The target was the biotin carboxyl carrier protein subunit of acetyl-CoA carboxylase from Enterococcus.

Target sequence: MKNYEVTVDGQLYQVILKELTEEAAQNITKKSAVEKTNRMTHMTESAENMPIPAPMAGTILSICVRVGDSVKKGDTLCILEAMKMETPVVSPKDSTIFSINVSENQNVESNQLLMMM

Starting nanobody, numbered sequentially along its chain: QVQLQESGGGSVQAGGSLTLSCAASGYIDALSMTGWFRQAPGKENEGVAAIYDNTDYATYADSVKGRFTISRDNAKDTVYLRMNSLKPEDTAIYYCASLQWDYRSGRWEKYWGQGTQVTVSS

Modelled complex:
């Protein structure tokens, strides 16, 4: 019932087996895992990395988290400067940061991937 | 979806004060950021102030710091912009805008009000 649609527009990433099921990424993983396979499969839950896109175009002023950090809904993930104002990008849920896809001082466009959680 | 309605605009003399209101309906999530933007005649839009609903973080453009204060009333889903010490340069149409996280699409959605005129005469 918890179907996580790990849809990062146009991005391929592993939807984890820690999830209760090892599916989503399995499709892709099966192709490349021509060898292995169900490795993490059974201890895995339906884990889904959720993409956090930029709310608007701007420049990343600072990144407030690191990979592996636990965050709560509402915590600031990074500060984006847009239209002469600093705008915090906050976490939409309690989660753990799995990857950070931008750097400080990087220009980003609206909906550009900032990080995965 | 979310609809924003601005109110409180009008005409004042320089040095005067006004308070703008932005009432939201169709609320989706408390993680919205609501802000004010303005466009003076012949000029491009510029940000004025913004506030996040679930934090006390507020940010201001340099041109209004110390004179304007943004606040919110979560019980009414309303954001206020108190404008003090108004100058003729503050004359503009003021727009309320909101960014809402849409869990279904995994994206930010932007909503704009229709604008309210503020005129400051010397």
């Amino acid at each position: 019932m918890k179907n996580y649609e790990v849809t990062v527009d146009g991005q391929l990433y592993q939807v984890i087996l820690k999830e209760l099921t090892e599916e989503a990424a399995q499709n892709i993983t099966k192709k490349s895992a021509v060898e292995k396979t169900n490795r993490m499969t059974h201890m895995t839950e339906s884990a889904e990395n959720m993409p956090i896109p930029a709310p608007m175009a701007g420049t990343i002023l600072s990144i407030c988290v690191r990979v592996g950090d636990s965050v709560k809904k509402g915590d600031t993930l990074c500060i984006l400067e847009a239209m002469k104002m600093e705008t915090p990008v906050v976490s939409p849920k309690d989660s753990t940061i799995f990857s950070i896809n931008v750097s400080e001082n990087q220009n980003v466009e609206s909906n550009q991937l900032l990080m995965m959680m | 979806q979310v609809q924003l309605q601005e109110s409180g605009g009008g005409s004042v003399q320089a040095g005067g004060s006004l308070t703008l209101s932005c009432a939201a309906s169709g609320y989706i999530d408390a993680l919205s950021m609501t802000g004010w933007f303005r466009q003076a005649p012949g000029k491009e839009n510029e940000g004025v102030a913004a506030i996040y609903d679930n934090t006390d973080y507020a940010t201001y453009a340099d041109s209004v710091k110390g004179r304007f204060t943004i606040s919110r009333d979560n019980a009414k889903d309303t954001v206020y912009l108190r404008m003090n010490s108004l100058k003729p340069e503050d004359t503009a149409i003021y727009y309320c805008a909101s960014l809402q996280w849409d869990y279904r699409s995994g994206r930010w959605e932007k909503y704009w009000g229709q604008g309210t005129q503020v005129t400051v005469s010397s």

All the structures and binding outcomes that follow were predicted by computer, not measured.

## Trial 1: W101E

We begin in CDR3 with W101E, which made predicted affinity fall sharply. The binder's Trp101 had rested against the target's Met50, Ile52, Pro53 and Pro92, and with glutamate there, no reliable binding pose emerged. That patch is nonpolar, so a charged side chain probably gave up the ring's broad contact and found nothing to pair with. The starting sequence remained the working design.

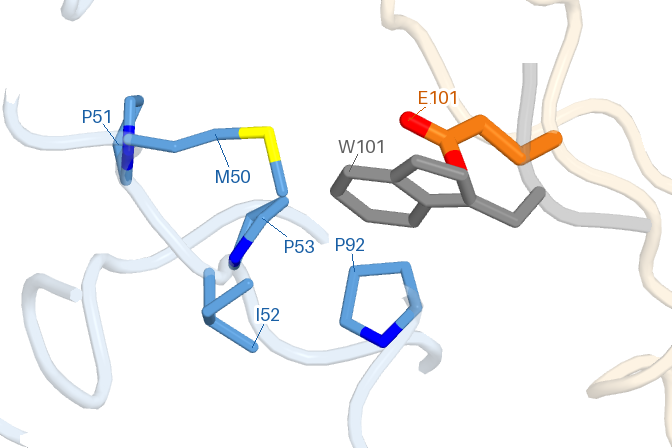
W101E laid onto the earlier pose near target Met50, Ile52, Pro53 and Pro92, with the old side chain gray, the new one orange and target residues blue. Dashes in these pictures mark polar contacts in a single prediction; only those that persist from model to model count as bonds in the text.

## Trial 2: T59E

T59E, in CDR2, ranked lower and was dropped. Thr59 had touched the target's Met85, whereas the variant could not be placed on the target with confidence. A negative charge may have been unwelcome beside that methionine and the target's acidic Glu86.

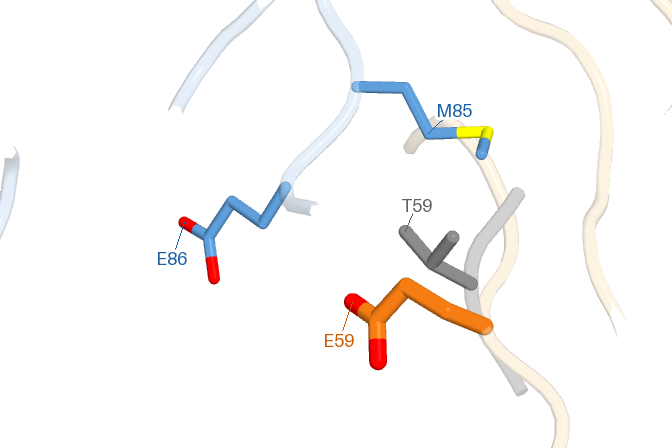
T59E beside target Met85 and Glu86.

## Trial 3: L31Y/Y52W

The pair L31Y/Y52W was predicted to bind better and became the working design. In CDR1, Leu31 had contacted the target's Lys73, Val90 and Pro92. Tyrosine let go of Lys73, kept the others and hydrogen-bonded to the Val90 backbone. In CDR2, Trp52 preserved the old tyrosine's hydrogen bond to the target's Pro88 backbone and its contact with Pro88 and Val90, while also reaching Val89.

The pose shifted too. The binder's Thr55 met target Gly74, and Thr59 gained Pro88 and a hydrogen bond to the Glu86 backbone, although contacts with target Ile52, Met56 and Met85 were lost. Larger aromatics plausibly suited this strand's nonpolar side chains and accessible backbone, but neither replacement could be credited alone.

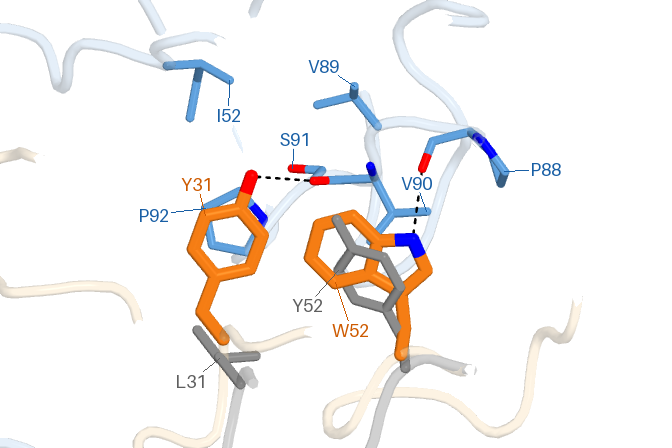
L31Y/Y52W near target Pro88, Val89, Val90 and Pro92, with the old binder laid onto the new pose.

## Trial 4: L99F

Predicted affinity rose with L99F, in CDR3, and it was carried forward. Leu99 had been touching the target's Pro55, while phenylalanine lay against Met56 instead. The framework's Phe37 regained target Met85, and the binder's Trp52 lost Val89. Aromatic rings pair well with methionine's flexible, sulfur-containing side chain, which may explain the gain.

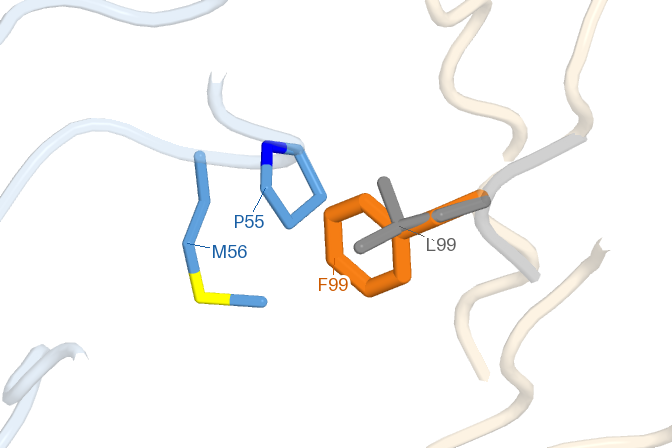
L99F beside target Pro55 and Met56.

## Trial 5: W108Y

W108Y, also in CDR3, gave a much poorer predicted binder and was set aside. Like Trp108, tyrosine contacted the target's Pro53, Ala54 and Pro55 and bonded through its own backbone to Asn111. However, it lacked the hydrogen bond to the Pro53 backbone, along with side-chain contact to Asn111. Elsewhere, the binder's Tyr31 and Asn54 lost their bonds to the backbone of target Val90 and Ser91. Being aromatic was apparently not enough here: the indole's shape and the placement of its NH seemed to matter.

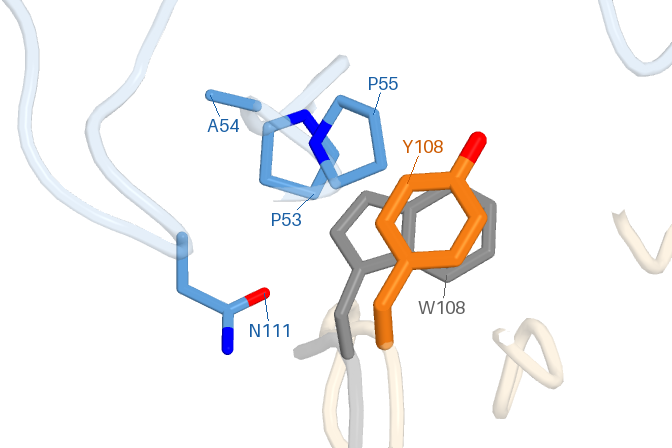
W108Y near target Pro53, Ala54, Pro55 and Asn111.

## Trial 6: Y31R/F99L/R107Y

Y31R/F99L/R107Y ranked far lower, leaving the working design unchanged. The binder's Tyr31 had engaged target Val90 and Pro92, Phe99 had touched Met56, and Arg107 in CDR3 had touched Asn111. The variant had no dependable pose. Reversing the favorable L99F and putting a charge against nonpolar residues could both have hurt, but the separate contributions were unresolved.

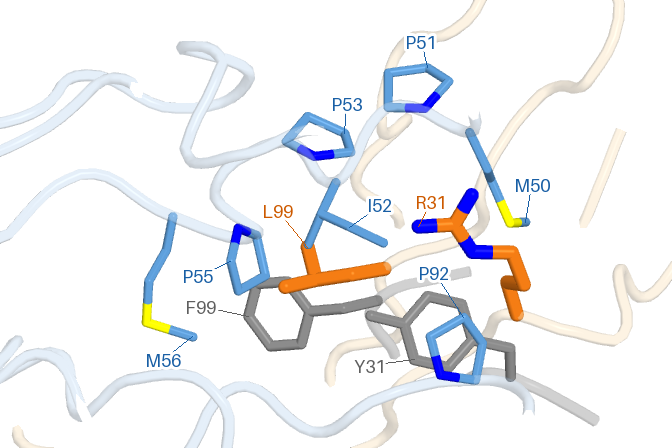
The Y31R and F99L replacements near target Ile52, Pro55, Met56 and Pro92.

## Trial 7: W101Y

With W101Y, predicted affinity rose substantially, and this became the working design. Trp101 had been lying against the target's Met50 and Pro53. Tyrosine held both and added a hydrogen bond to the Pro51 backbone. The binder's Trp52 and Phe99 also recovered target Val89 and Pro55, while Phe37 lost Met85 and Trp108 lost its side-chain contact with Asn111.

Notice the contrast with position 108, where the same exchange removed a hydrogen bond. Here tyrosine seemed to supply both a ring for the nonpolar surface and a hydroxyl at the right distance from the backbone.

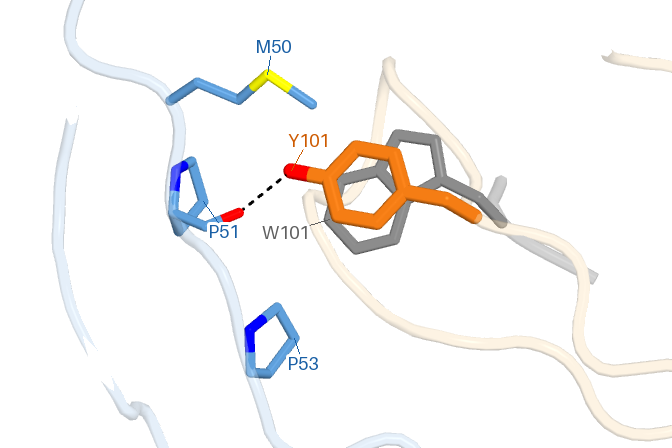
W101Y beside target Met50, Pro51 and Pro53.

## Trial 8: W52V/T55Y/W108Q

The combination W52V/T55Y/W108Q was predicted to bind far worse and was discarded. Of the old tryptophan's partners on the target, Val52 retained only Val90, losing Val89, Pro88 and the backbone hydrogen bond. Gln108 stayed by target Pro55 and Asn111 but neither touched nor bonded to Pro53. Tyr55 added target Lys73 to the threonine's Gly74 contact. Removing both indoles probably outweighed that addition, though these effects were not separated.

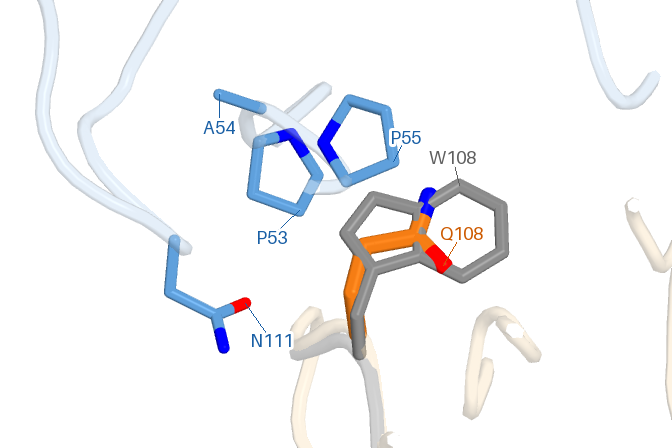
The W108Q replacement near target Pro53, Ala54, Pro55 and Asn111.

## Trial 9: Y57V/T59Y/W108G

Y57V/T59Y/W108G was a far poorer predicted binder and went no further. In CDR2, Val57 traded the tyrosine's contact with target Pro88 for Gly74 and Val90. Tyr59 kept target Met85 and Pro88 and added Thr87, but lacked the threonine's bond to the Glu86 backbone. Gly108, with no side chain, retained only the backbone bond to target Asn111. Given trial 5, losing Trp108 was a likely cause, although the other replacements may have contributed.

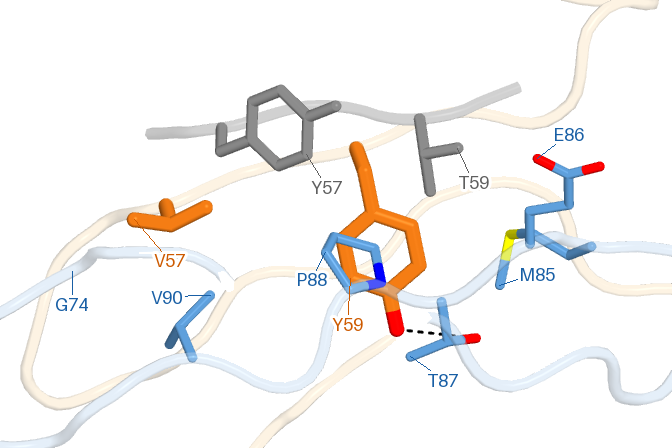
The T59Y and Y57V replacements near target Gly74, Met85, Glu86, Pro88 and Val90.

## Trial 10: R107P

Predicted affinity dropped steeply with R107P, so arginine stayed. Both side chains touched the target's Asn111, so the local contacts did not explain the result. Farther away, the binder's Tyr31 lost target Met50, Phe99 lost Pro55, and Asn54 lost its bond to Ser91, although Tyr103 and Trp108 gained contacts. Proline restricts the backbone and lacks an amide hydrogen, so it may have strained CDR3 right beside Trp108.

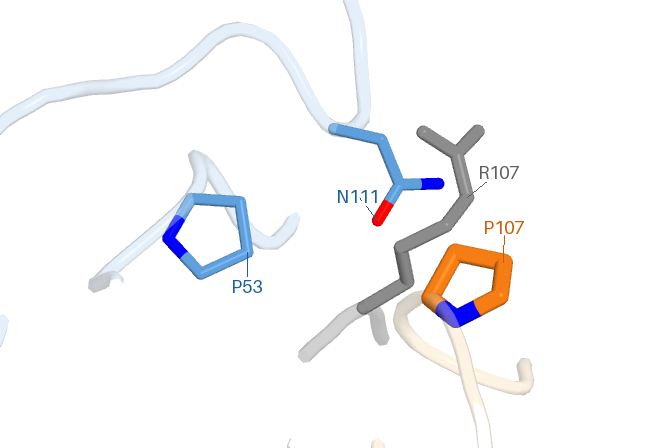
R107P near target Pro53 and Asn111.

## Trial 11: A50M/W108S

A50M/W108S ranked well below the working design and was not kept. In CDR2, the binder's Ala50 had only grazed target Met85, and methionine made fuller contact. Ser108 kept the backbone bond to target Asn111 but lost Pro53 and Pro55, including the hydrogen bond to Pro53. Serine was presumably too small to cover those prolines, and any benefit from A50M could not be judged.

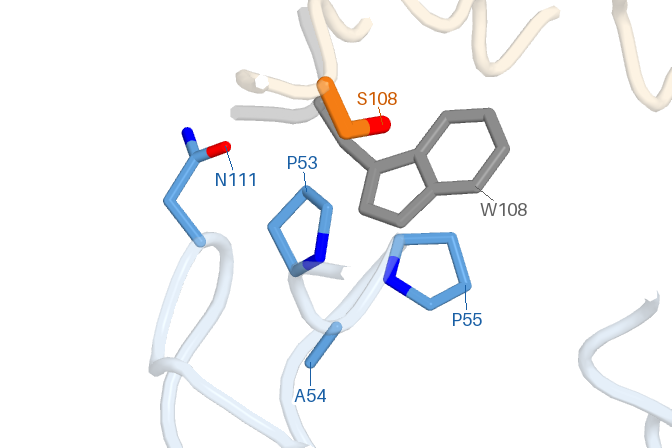
The W108S replacement near target Pro53, Pro55 and Asn111, with the old binder laid onto the new pose.

## Trial 12: Y101D/W108L

Y101D/W108L was predicted to bind much worse, and the working design stood. The binder's Tyr101 and Trp108 had both touched target Pro53 while bonding to the backbone at Pro51 and Pro53, respectively. Without them, no credible pose was found. Aspartate brought charge to a nonpolar patch, and leucine's side chain cannot hydrogen-bond, so either could have been damaging.

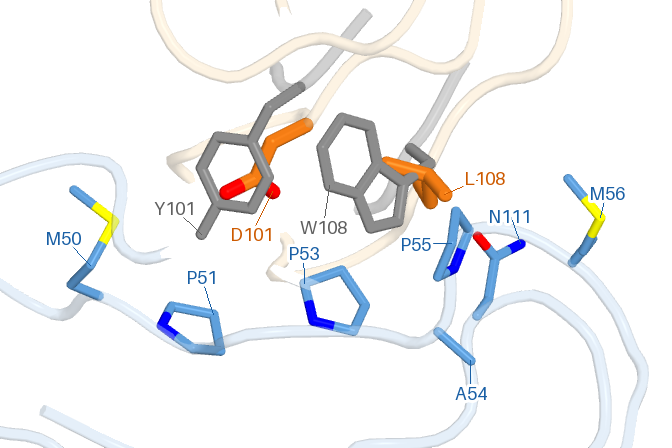
Y101D/W108L near target Met50, Pro51, Pro53, Pro55 and Asn111.

## Trial 13: Y57D

Y57D left predicted affinity about the same and was not adopted. Tyr57 had leaned on the target's Pro88, whereas aspartate only brushed Gly74. Meanwhile, the binder's Lys110 gained a hydrogen bond to target Ser110. The ring at position 57 thus appeared dispensable, perhaps because the binder's Trp52 and Thr59 already covered Pro88.

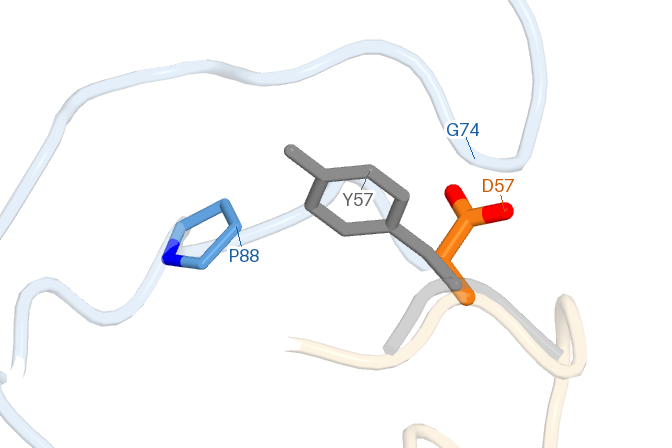
Y57D near target Gly74 and Pro88.

## Trial 14: N54V/Y57L/A58T

The CDR2 replacements N54V/Y57L/A58T ranked higher and entered the working design. Val54 gave up the asparagine's hydrogen bond to the target's Ser91 backbone and rested against Lys73, probably along its hydrocarbon stem. Leu57 preserved the contact with target Pro88, and position 58 had no steady contact before or after. The bond from binder Lys110 to target Ser110 appeared here too. Compact nonpolar side chains may have suited this loop, but no single replacement could claim the gain.

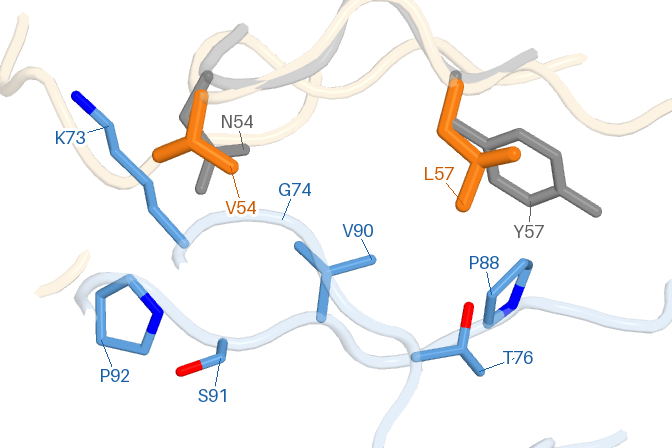
The N54V and Y57L replacements near target Lys73, Pro88 and Ser91.

## Trial 15: Y101M

Y101M lowered predicted affinity, so tyrosine was retained. Methionine still touched the target's Pro53 but lost Met50 and the hydrogen bond to the Pro51 backbone. Alongside the tryptophan and glutamate results, this suggested that nonpolar character met only part of the need, with a ring and a well-placed hydroxyl supplying the rest.

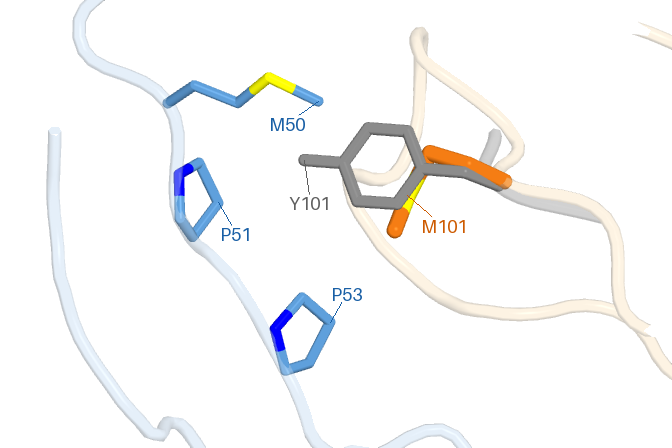
Y101M beside target Met50, Pro51 and Pro53.

## Trial 16: Y31R/Y101D

Y31R/Y101D ranked far lower and was not taken forward. The binder's Tyr31 had spanned target Met50, Ile52, Val90 and Pro92 and bonded to the Val90 backbone, but arginine kept only Pro92. Asp101 made just glancing contact with target Pro53, losing Met50 and the Pro51 bond. The binder's Phe99 also lost target Pro55, while Phe37 regained Met85. Charged side chains seemed poorly matched to this surface, though the penalty could not be divided between them.

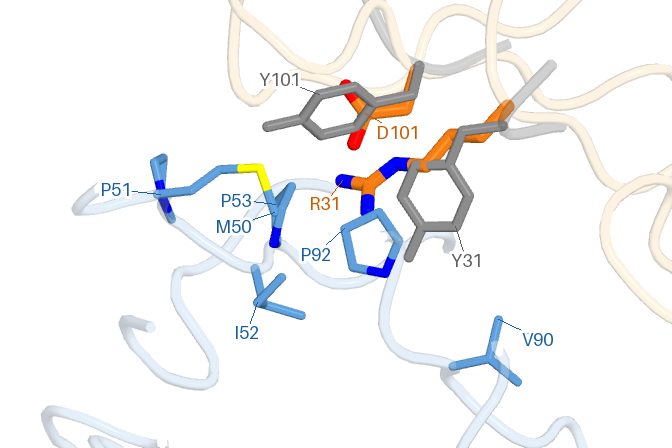
Y31R/Y101D near target Met50, Ile52, Pro53, Val90 and Pro92, with the old binder laid onto the new pose.

## What the predictions favored

The best design overall came from trial 14 and carried L31Y/Y52W/N54V/Y57L/A58T/L99F/W101Y. It was predicted to bind far better than the start, with a confidently modelled interface.

Final sequence: QVQLQESGGGSVQAGGSLTLSCAASGYIDAYSMTGWFRQAPGKENEGVAAIWDVTDLTTYADSVKGRFTISRDNAKDTVYLRMNSLKPEDTAIYYCASFQYDYRSGRWEKYWGQGTQVTVSS

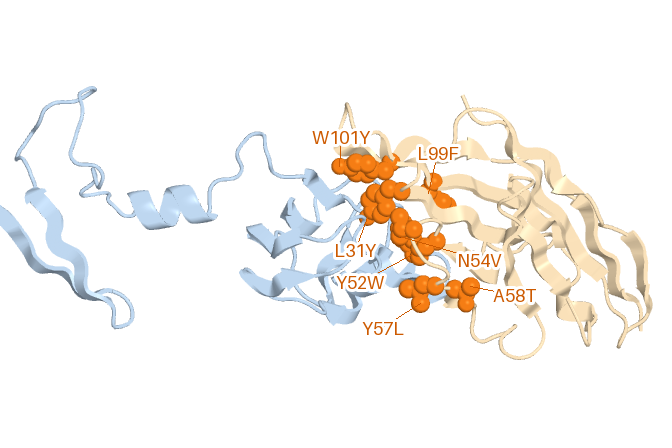
The final complex, with the target pale blue, the binder pale orange and side chains that differ from the start as orange spheres.

Overall, the predictions favored aromatics that covered the target's prolines, methionines and valines while hydrogen-bonding to its backbone. The clearest cases were the binder's Tyr101, against target Met50 and Pro53 and bonded to Pro51, and Trp108, against Pro53 and Pro55 and bonded to Pro53. Phenylalanine was preferred to leucine at binder position 99, beside target Pro55 and Met56.

The binder's Tyr31 and Trp52, supported as a pair, repeated the ring-and-bond pattern at target Val90 and Pro88. Small, polar Thr59 suited the backbone of target Glu86. Binder position 57 was more tolerant, and Val54, Leu57 and Thr58 were favored only as a group.

The predictions argued against glutamate at binder positions 59 and 101, proline at 107 and replacing Trp108, and, from combined trials only, against arginine at 31 and aspartate at 101. On this target, they favored choosing each ring for the surface it could cover and the backbone it could reach.